The target is an antibiotic biosynthesis monooxygenase from Marivivens.

Target sequence: MYKFIISIDCLPGTRGKILERAPEAQAATRAEEGCIQYDFFACTDKPDRLVFVETGVDQAAHDFHMEQQHTKDFIAYHEQFNEKLVFETINVASGE

Starting nanobody, numbered sequentially along the chain: QVQLQESGGGLVQAGGSLRLSCAASGSSESFLLMGWYRQAPGKQREFVAISLGGVNIDAGSVKGRFTISRDNAKNTVYLQMNSLEPEDTAVYYCNVLLGGDKYWGQGTQVTVSA

The predicted pose of the binder on its target:
């Protein structure tokens, strides 16, 4: 299992452009086999900050996600607006 | 700690090519994201290209002319710049992502003359 938290500090006034496309990205990613979570969150008191959480079953699921055209198109779209991008890898403890 | 060493900048005529390199050191692990940004005088820093998890993504303004690549064994990212135009003149910055933090190089000047 993998989990990433991706924080984006957007160029002033551009968070809405990214969030407008987020439902499409969520639907396409959640349809992928091995997707567990793909959710976008707007920071309540920092109007240019958003976070999304990406969780999948294994590295093969992440590799598949990264090769999808919808993923590449969305990344190319939002890279235009991000001022800072922070990836956090979350170690998920197994209950096994 | 993480150190970035950029090279390959310089003066080139319009229509020419340059290849930028950025070697990252100070980590035994591969970087998830390595990339390039640029900033022209009096303008905002602009996204150019990234290599993320083995996938290459570039800005529309440079699509088809610039190609990002990386050598994970050397922790080195490259930017091949073809068909250069005077508007490509800028300081080009390498960046890498490690442990959730971005690290930036000092930049390398690319100047494209008419």
């Amino acid at each position: 299992m993998y989990k990433f938290i991706i924080s984006i500090d957007c160029l002033p006034g551009t968070r809405g452009k990214i969030l407008e496309r987020a439902p499409e990205a969520q639907a396409a990613t959640r349809a992928e086999e091995g997707c567990i979570q793909y959710d976008f969150f707007a920071c309540t008191d920092k109007p240019d900050r958003l976070v999304f959480v990406e969780t999948g079953v294994d590295q093969a699921a992440h590799d598949f996600h990264m090769e999808q055209q919808h993923t590449k198109d969305f990344i190319a779209y939002h890279e235009q607006f991000n001022e800072k991008l922070v990836f956090e890898t979350i170690n998920v403890a197994s209950g096994e | 700690q993480v150190q970035l060493q950029e090279s390959g900048g310089g003066l080139v005529q319009a229509g020419g090519s340059l290849r930028l390199s950025c070697a990252a050191s100070g980590s035994s692990e591969s970087f998830l994201l390595m990339g390039w940004y640029r900033q022209a005088p009096g303008k905002q820093r602009e996204f150019v290209a990234i290599s993320l998890g083995g996938v290459n993504i570039d800005a529309g303004s440079v699509k088809g002319r610039f190609t990002i690549s990386r050598d994970n064994a050397k922790n080195t990212v490259y930017l091949q710049m073809n068909s250069l135009e005077p508007e490509d003149t800028a300081v080009y910055y390498c960046n890498v992502l490690l442990g959730g933090d971005k690290y930036w190089g000092q930049g390398t000047q690319v100047t494209v003359s008419a």

All structures and binding outcomes here are computed predictions, and none has been measured experimentally.

## Step 1: Lys102

With the starting nanobody as the reference, what does glutamine in place of Lys102, in CDR3, do?

Prediction: Binding is weaker, so the replacement is dropped. Lys102 rests against the target's Leu85, whereas the glutamine variant cannot be placed reliably. Lysine's positive charge or longer reach may matter.

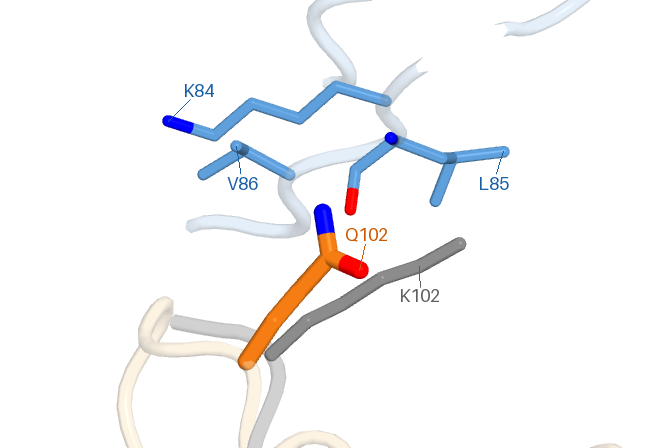
Glutamine (orange) in place of Lys102 (gray), overlaid on the earlier pose, with the target's Lys84, Leu85 and Val86 (blue). Dashes in these pictures mark polar contacts in a single prediction; only those that persist from model to model count as bonds in the text.

## Step 2: Asp58

What follows from glutamate in place of Asp58, in CDR2?

Prediction: Affinity is essentially unchanged, and the reference stands. Aspartate only grazes the target's Ala76, and the longer glutamate finds no lasting partner.

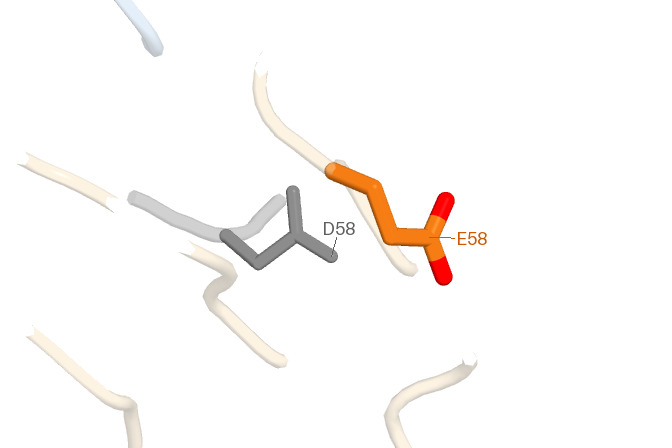
Glutamate in place of Asp58, with no target residue close enough to draw.

## Step 3: Gly100

How does methionine in place of Gly100, in CDR3, fare?

Prediction: The variant binds worse and is set aside. Glycine brushes the target's Val86, Phe87 and Glu88, while methionine leaves the binding position uncertain. A side chain may crowd this approach to the target's strand.

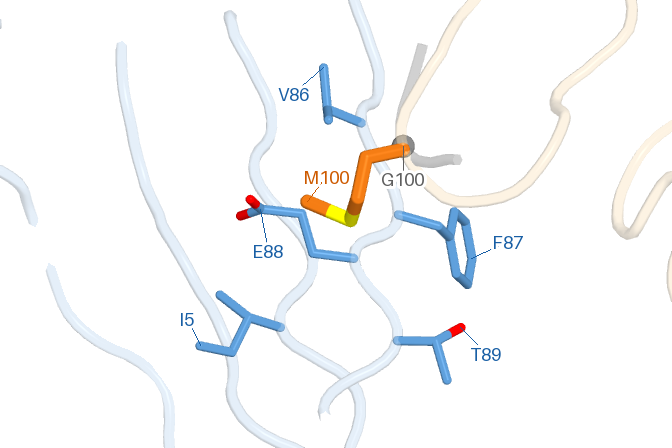
Methionine in place of Gly100, overlaid on the earlier pose, near the target's Val86, Phe87 and Glu88.

## Step 4: Gly100

And alanine in place of Gly100?

Prediction: Affinity falls, so glycine stays. Even a methyl group leaves no dependable pose, suggesting that the loop needs glycine's tiny size or backbone freedom.

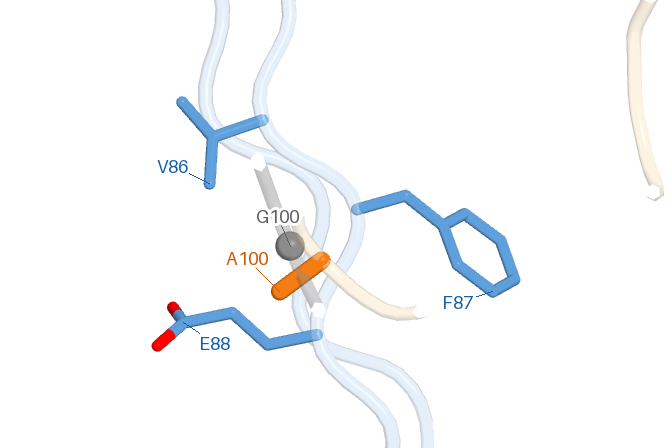
Alanine in place of Gly100, beside the target's Val86, Phe87 and Glu88.

## Step 5: Leu32

What is the effect of phenylalanine in place of Leu32, in CDR1?

Prediction: Binding is about as strong, and leucine is kept. The ring turns a glancing touch on the target's Phe87 into real packing, and the binder's Leu97 gains contact with the target's Leu85. These additions bring no evident benefit.

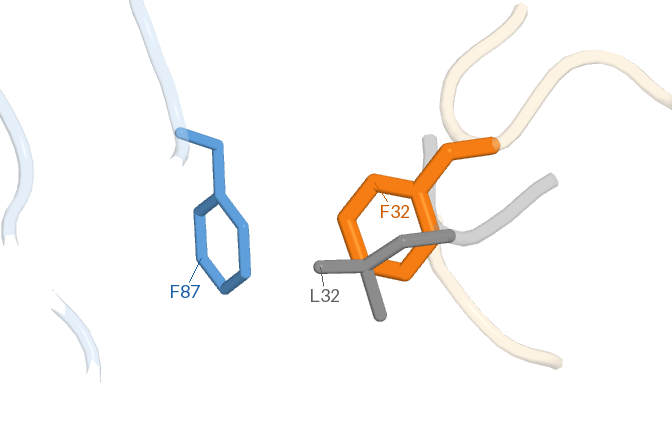
Phenylalanine in place of Leu32, beside the target's Phe87.

## Step 6: Lys102

What about arginine in place of Lys102?

Prediction: Affinity rises, and this becomes the reference. Where lysine lay against the target's Leu85, arginine forms a salt bridge with its Glu79 and a hydrogen bond to its Asn82. The binder's Tyr37, Leu52 and Leu97 also gain packing against the target's Glu79, Ile75 and Leu85, respectively. Arginine's long, charged side chain may help settle the whole interface.

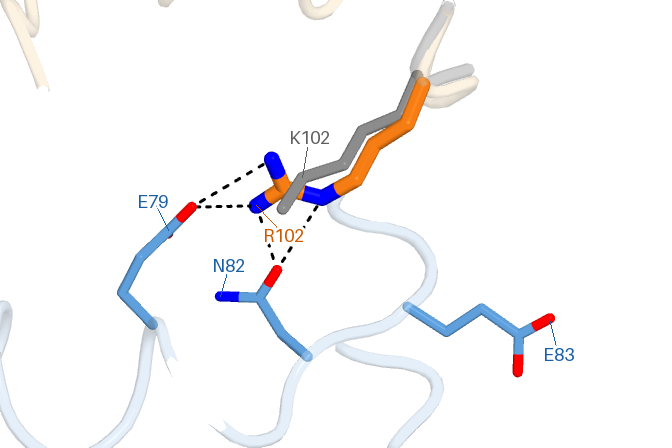
Arginine in place of Lys102, with the old binder overlaid on the new pose, near the target's Glu79, Asn82 and Glu83.

## Step 7: Ile57 and Arg102

What happens with valine in place of Ile57, in CDR2, together with leucine in place of Arg102?

Prediction: Binding is much weaker, and neither is kept. Ile57 lies against the target's helix at Lys72, Ile75 and Ala76, and valine offers less surface. Leucine cannot reproduce arginine's bonds to the target's Glu79 and Asn82. No convincing pose emerges, and either replacement could be responsible.

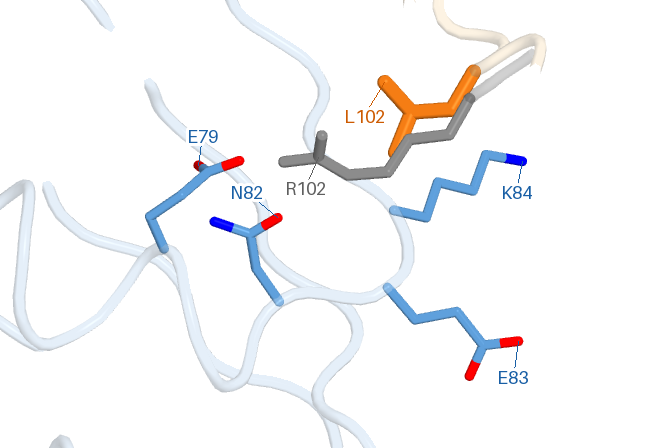
Leucine in place of Arg102, overlaid on the earlier pose, near the target's Glu79, Asn82, Glu83 and Lys84.

## Step 8: Ile57

How does lysine in place of Ile57 compare?

Prediction: Affinity falls steeply, so isoleucine remains. Its packing on the target's helix gives way to an uncertain pose, plausibly because a charged group suits this largely nonpolar patch poorly.

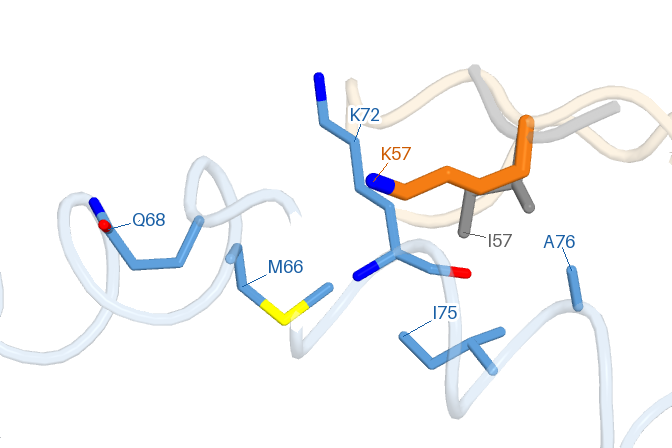
Lysine in place of Ile57, overlaid on the earlier pose, near the target's Lys72, Ile75 and Ala76.

## Step 9: Ile50 and Asn56

What comes of methionine in place of Ile50 plus glutamate in place of Asn56, both in CDR2?

Prediction: The variant binds better, and both replacements enter the reference. Methionine leans on the target's Glu79, as isoleucine did. Glutamate skims the target's Lys72, where asparagine had no stable contact. Methionine's flexibility or a mild charge attraction could help, but their contributions cannot be separated.

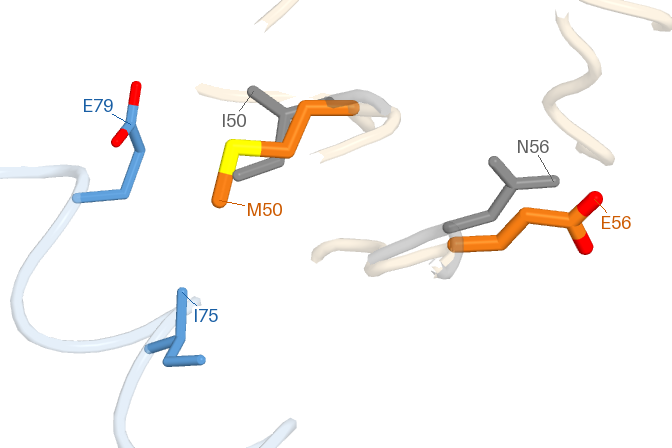
Methionine in place of Ile50 and glutamate in place of Asn56, with the target's Ile75 and Glu79.

## Step 10: Glu56

What does proline in place of Glu56 do?

Prediction: Binding is stronger, and proline joins the reference. Both residues only brush the target's Lys72, so contacts do not explain the gain. Negative charge appears unnecessary here, and proline may steady the backbone next to the binder's Ile57.

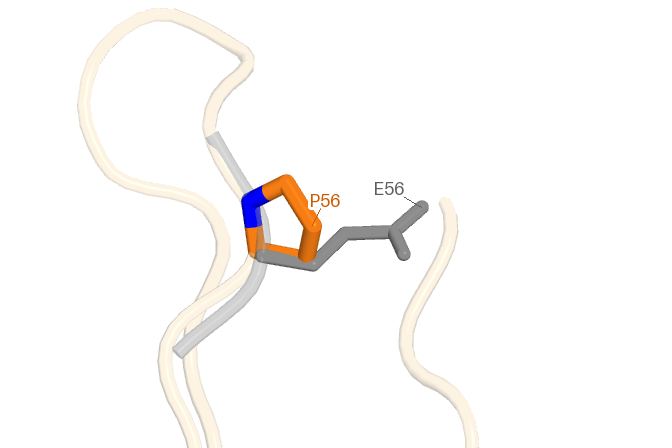
Proline in place of Glu56, with no target residue close enough to draw.

## Step 11: Ser28

How does aspartate in place of Ser28, in CDR1, affect binding?

Prediction: Affinity holds level, and serine stays. Neither residue keeps contact with the target, so the added charge seems to have no partner.

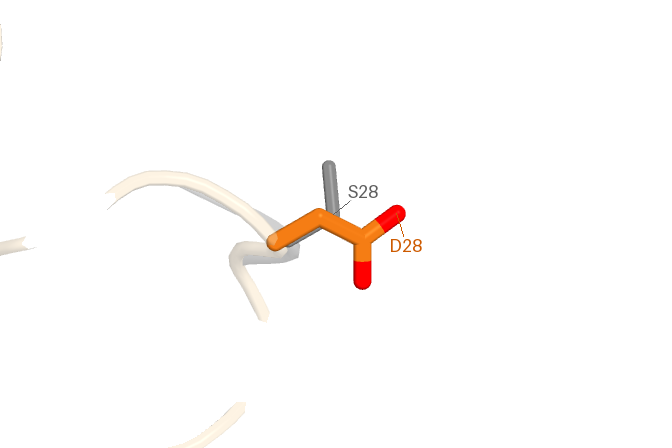
Aspartate in place of Ser28, with no target residue near enough to show.

## Step 12: Ser30

And proline in place of Ser30, in the same loop?

Prediction: The variant binds about equally well and is not adopted. Neither residue engages the target consistently, and restricting the backbone here offers no apparent advantage.

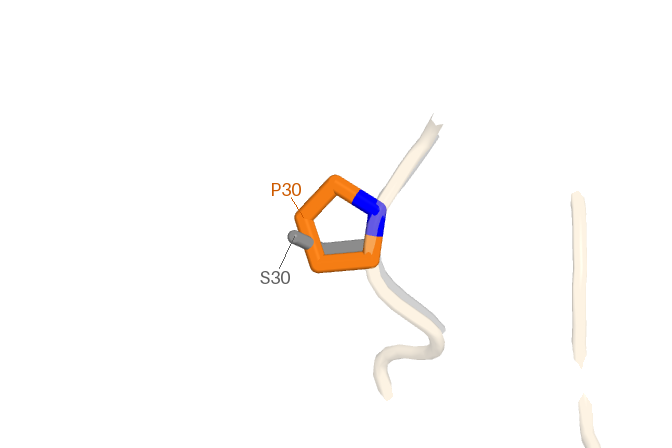
Proline in place of Ser30, with no target residue close enough to draw.

## Step 13: Arg102

What happens with lysine in place of Arg102?

Prediction: Binding is much the same, and the reference keeps arginine. Lysine preserves the salt bridge to the target's Glu79 and hydrogen-bonds to the side chain and backbone of its Asn82. Arginine's advantage in step 6 therefore seems to depend on context: with the present CDR2, either positive residue serves.

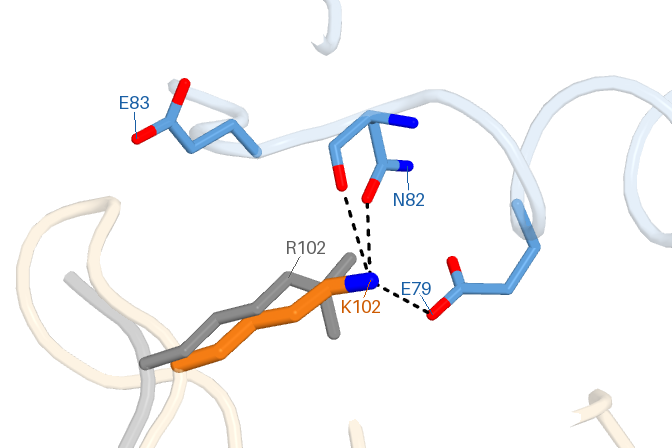
Lysine in place of Arg102, near the target's Glu79, Asn82 and Glu83.

## Step 14: Ile57

How does glutamate in place of Ile57 fare?

Prediction: The variant binds far worse and is discarded. No reliable pose remains, although the target's Lys72 offers an opposite charge. Since both charges fare badly here, nonpolar packing on the helix is probably what matters.

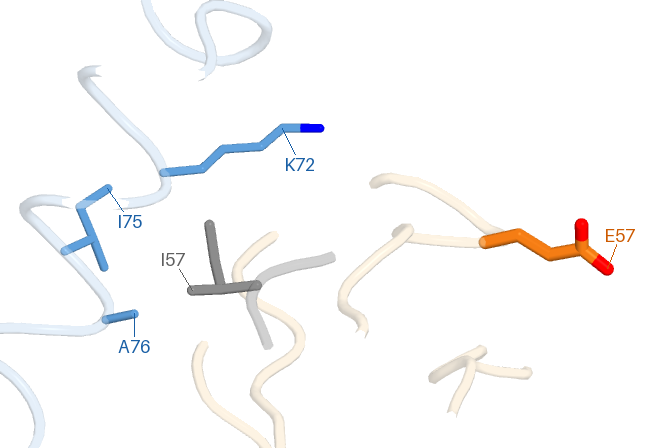
Glutamate in place of Ile57, overlaid on the earlier pose, near the target's Lys72, Ile75 and Ala76.

## Step 15: Leu52 and Asp58

What follows from aspartate in place of Leu52 and tryptophan in place of Asp58, both in CDR2?

Prediction: Affinity falls sharply, and the reference stands. Leu52 covers the target's Ile75, while Asp58 hardly reaches its Ala76. The variant has no trustworthy pose. A charge against Ile75 is a plausible cause, but tryptophan's bulk could also contribute.

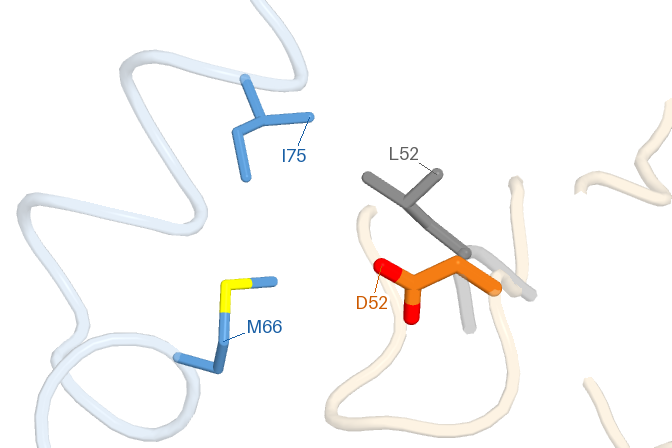
Aspartate in place of Leu52, overlaid on the earlier pose, near the target's Met66 and Ile75.

## Step 16: Leu33

What is the effect of threonine in place of Leu33, in CDR1?

Prediction: Affinity rises, making this the reference. Leucine grazes the target's Glu79, and threonine has no persistent contact, so no new bond explains the gain. A smaller, more polar residue may be an easier neighbour for that charged side chain.

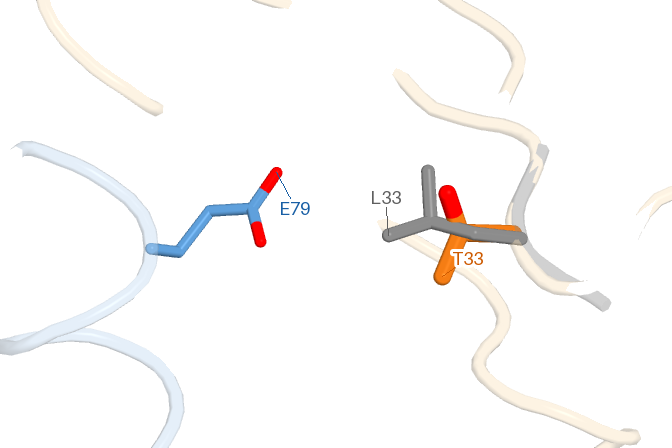
Threonine in place of Leu33, with the target's Glu79.

## Step 17: Gly100

What about leucine in place of Gly100?

Prediction: Binding is far weaker, so glycine is retained. In the reference, its backbone hydrogen-bonds to that of the target's Leu85. Leucine instead rests on the target's Val86, and the binder's Arg102 loses its bond to the target's Asn82 backbone. As with methionine and alanine, a side chain probably disturbs the loop's close fit.

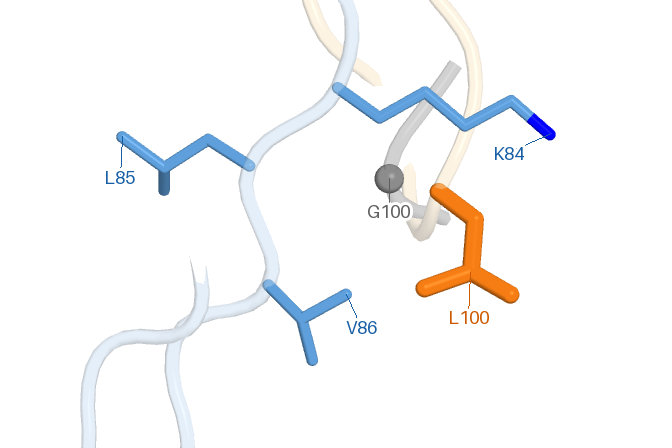
Leucine in place of Gly100, near the target's Lys84, Leu85 and Val86.

## Step 18: Asp58

How does methionine in place of Asp58 compare?

Prediction: Affinity barely moves, and aspartate stays. Both residues just skim the target's Ala76, suggesting that charge matters little at this peripheral position.

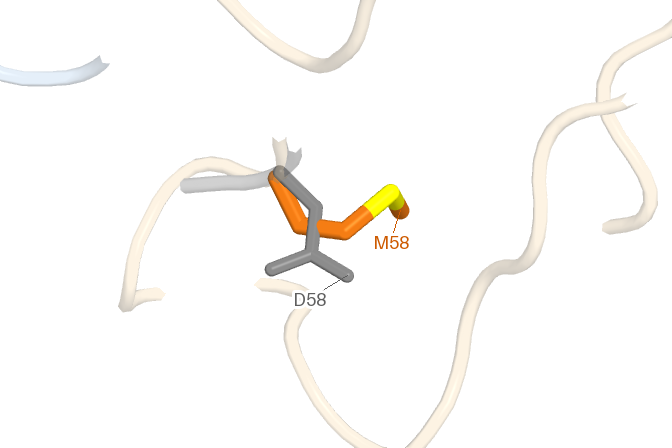
Methionine in place of Asp58, with no target residue near enough to show.

## The resulting design

The best design is the reference from step 16, carrying Thr33, Met50, Pro56 and Arg102. It is predicted to bind far better than the starting nanobody, with a confidently modelled interface.

Final sequence: QVQLQESGGGLVQAGGSLRLSCAASGSSESFLTMGWYRQAPGKQREFVAMSLGGVPIDAGSVKGRFTISRDNAKNTVYLQMNSLEPEDTAVYYCNVLLGGDRYWGQGTQVTVSA

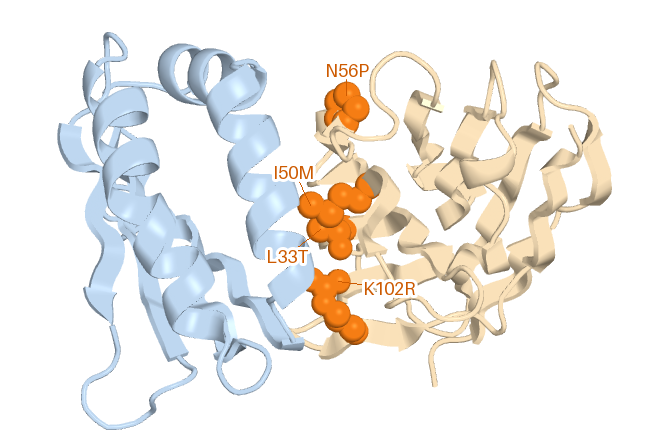
The final complex, with the target pale blue, the binder pale orange and side chains that differ from the start as orange spheres.

## What this target wants

The predictions favor a binder that surrounds the target's Glu79. A long, positive side chain at binder position 102 pairs with it and hydrogen-bonds to the target's Asn82. The framework's Tyr37 hydrogen-bonds to Glu79, while the binder's Phe47 and Met50 pack against it.

The target's helical surface appears to suit nonpolar CDR2 side chains: Ile57 against its Lys72, Ile75 and Ala76, Leu52 against its Ile75, and Val55 against its Met66. Along the target's strand, the predictions favor glycine at binder position 100, bonded backbone to backbone with Leu85. The binder's Leu97 and Leu32 cover the target's Leu85 and Phe87, respectively.

Proline at binder position 56 and threonine at 33 improve predicted binding with little direct contact, while single replacements at 28, 30 and 58 make little difference. The predictions argue against a side chain at 100, either charge at 57, loss of the positive charge at 102 and, less certainly, a charge at 52.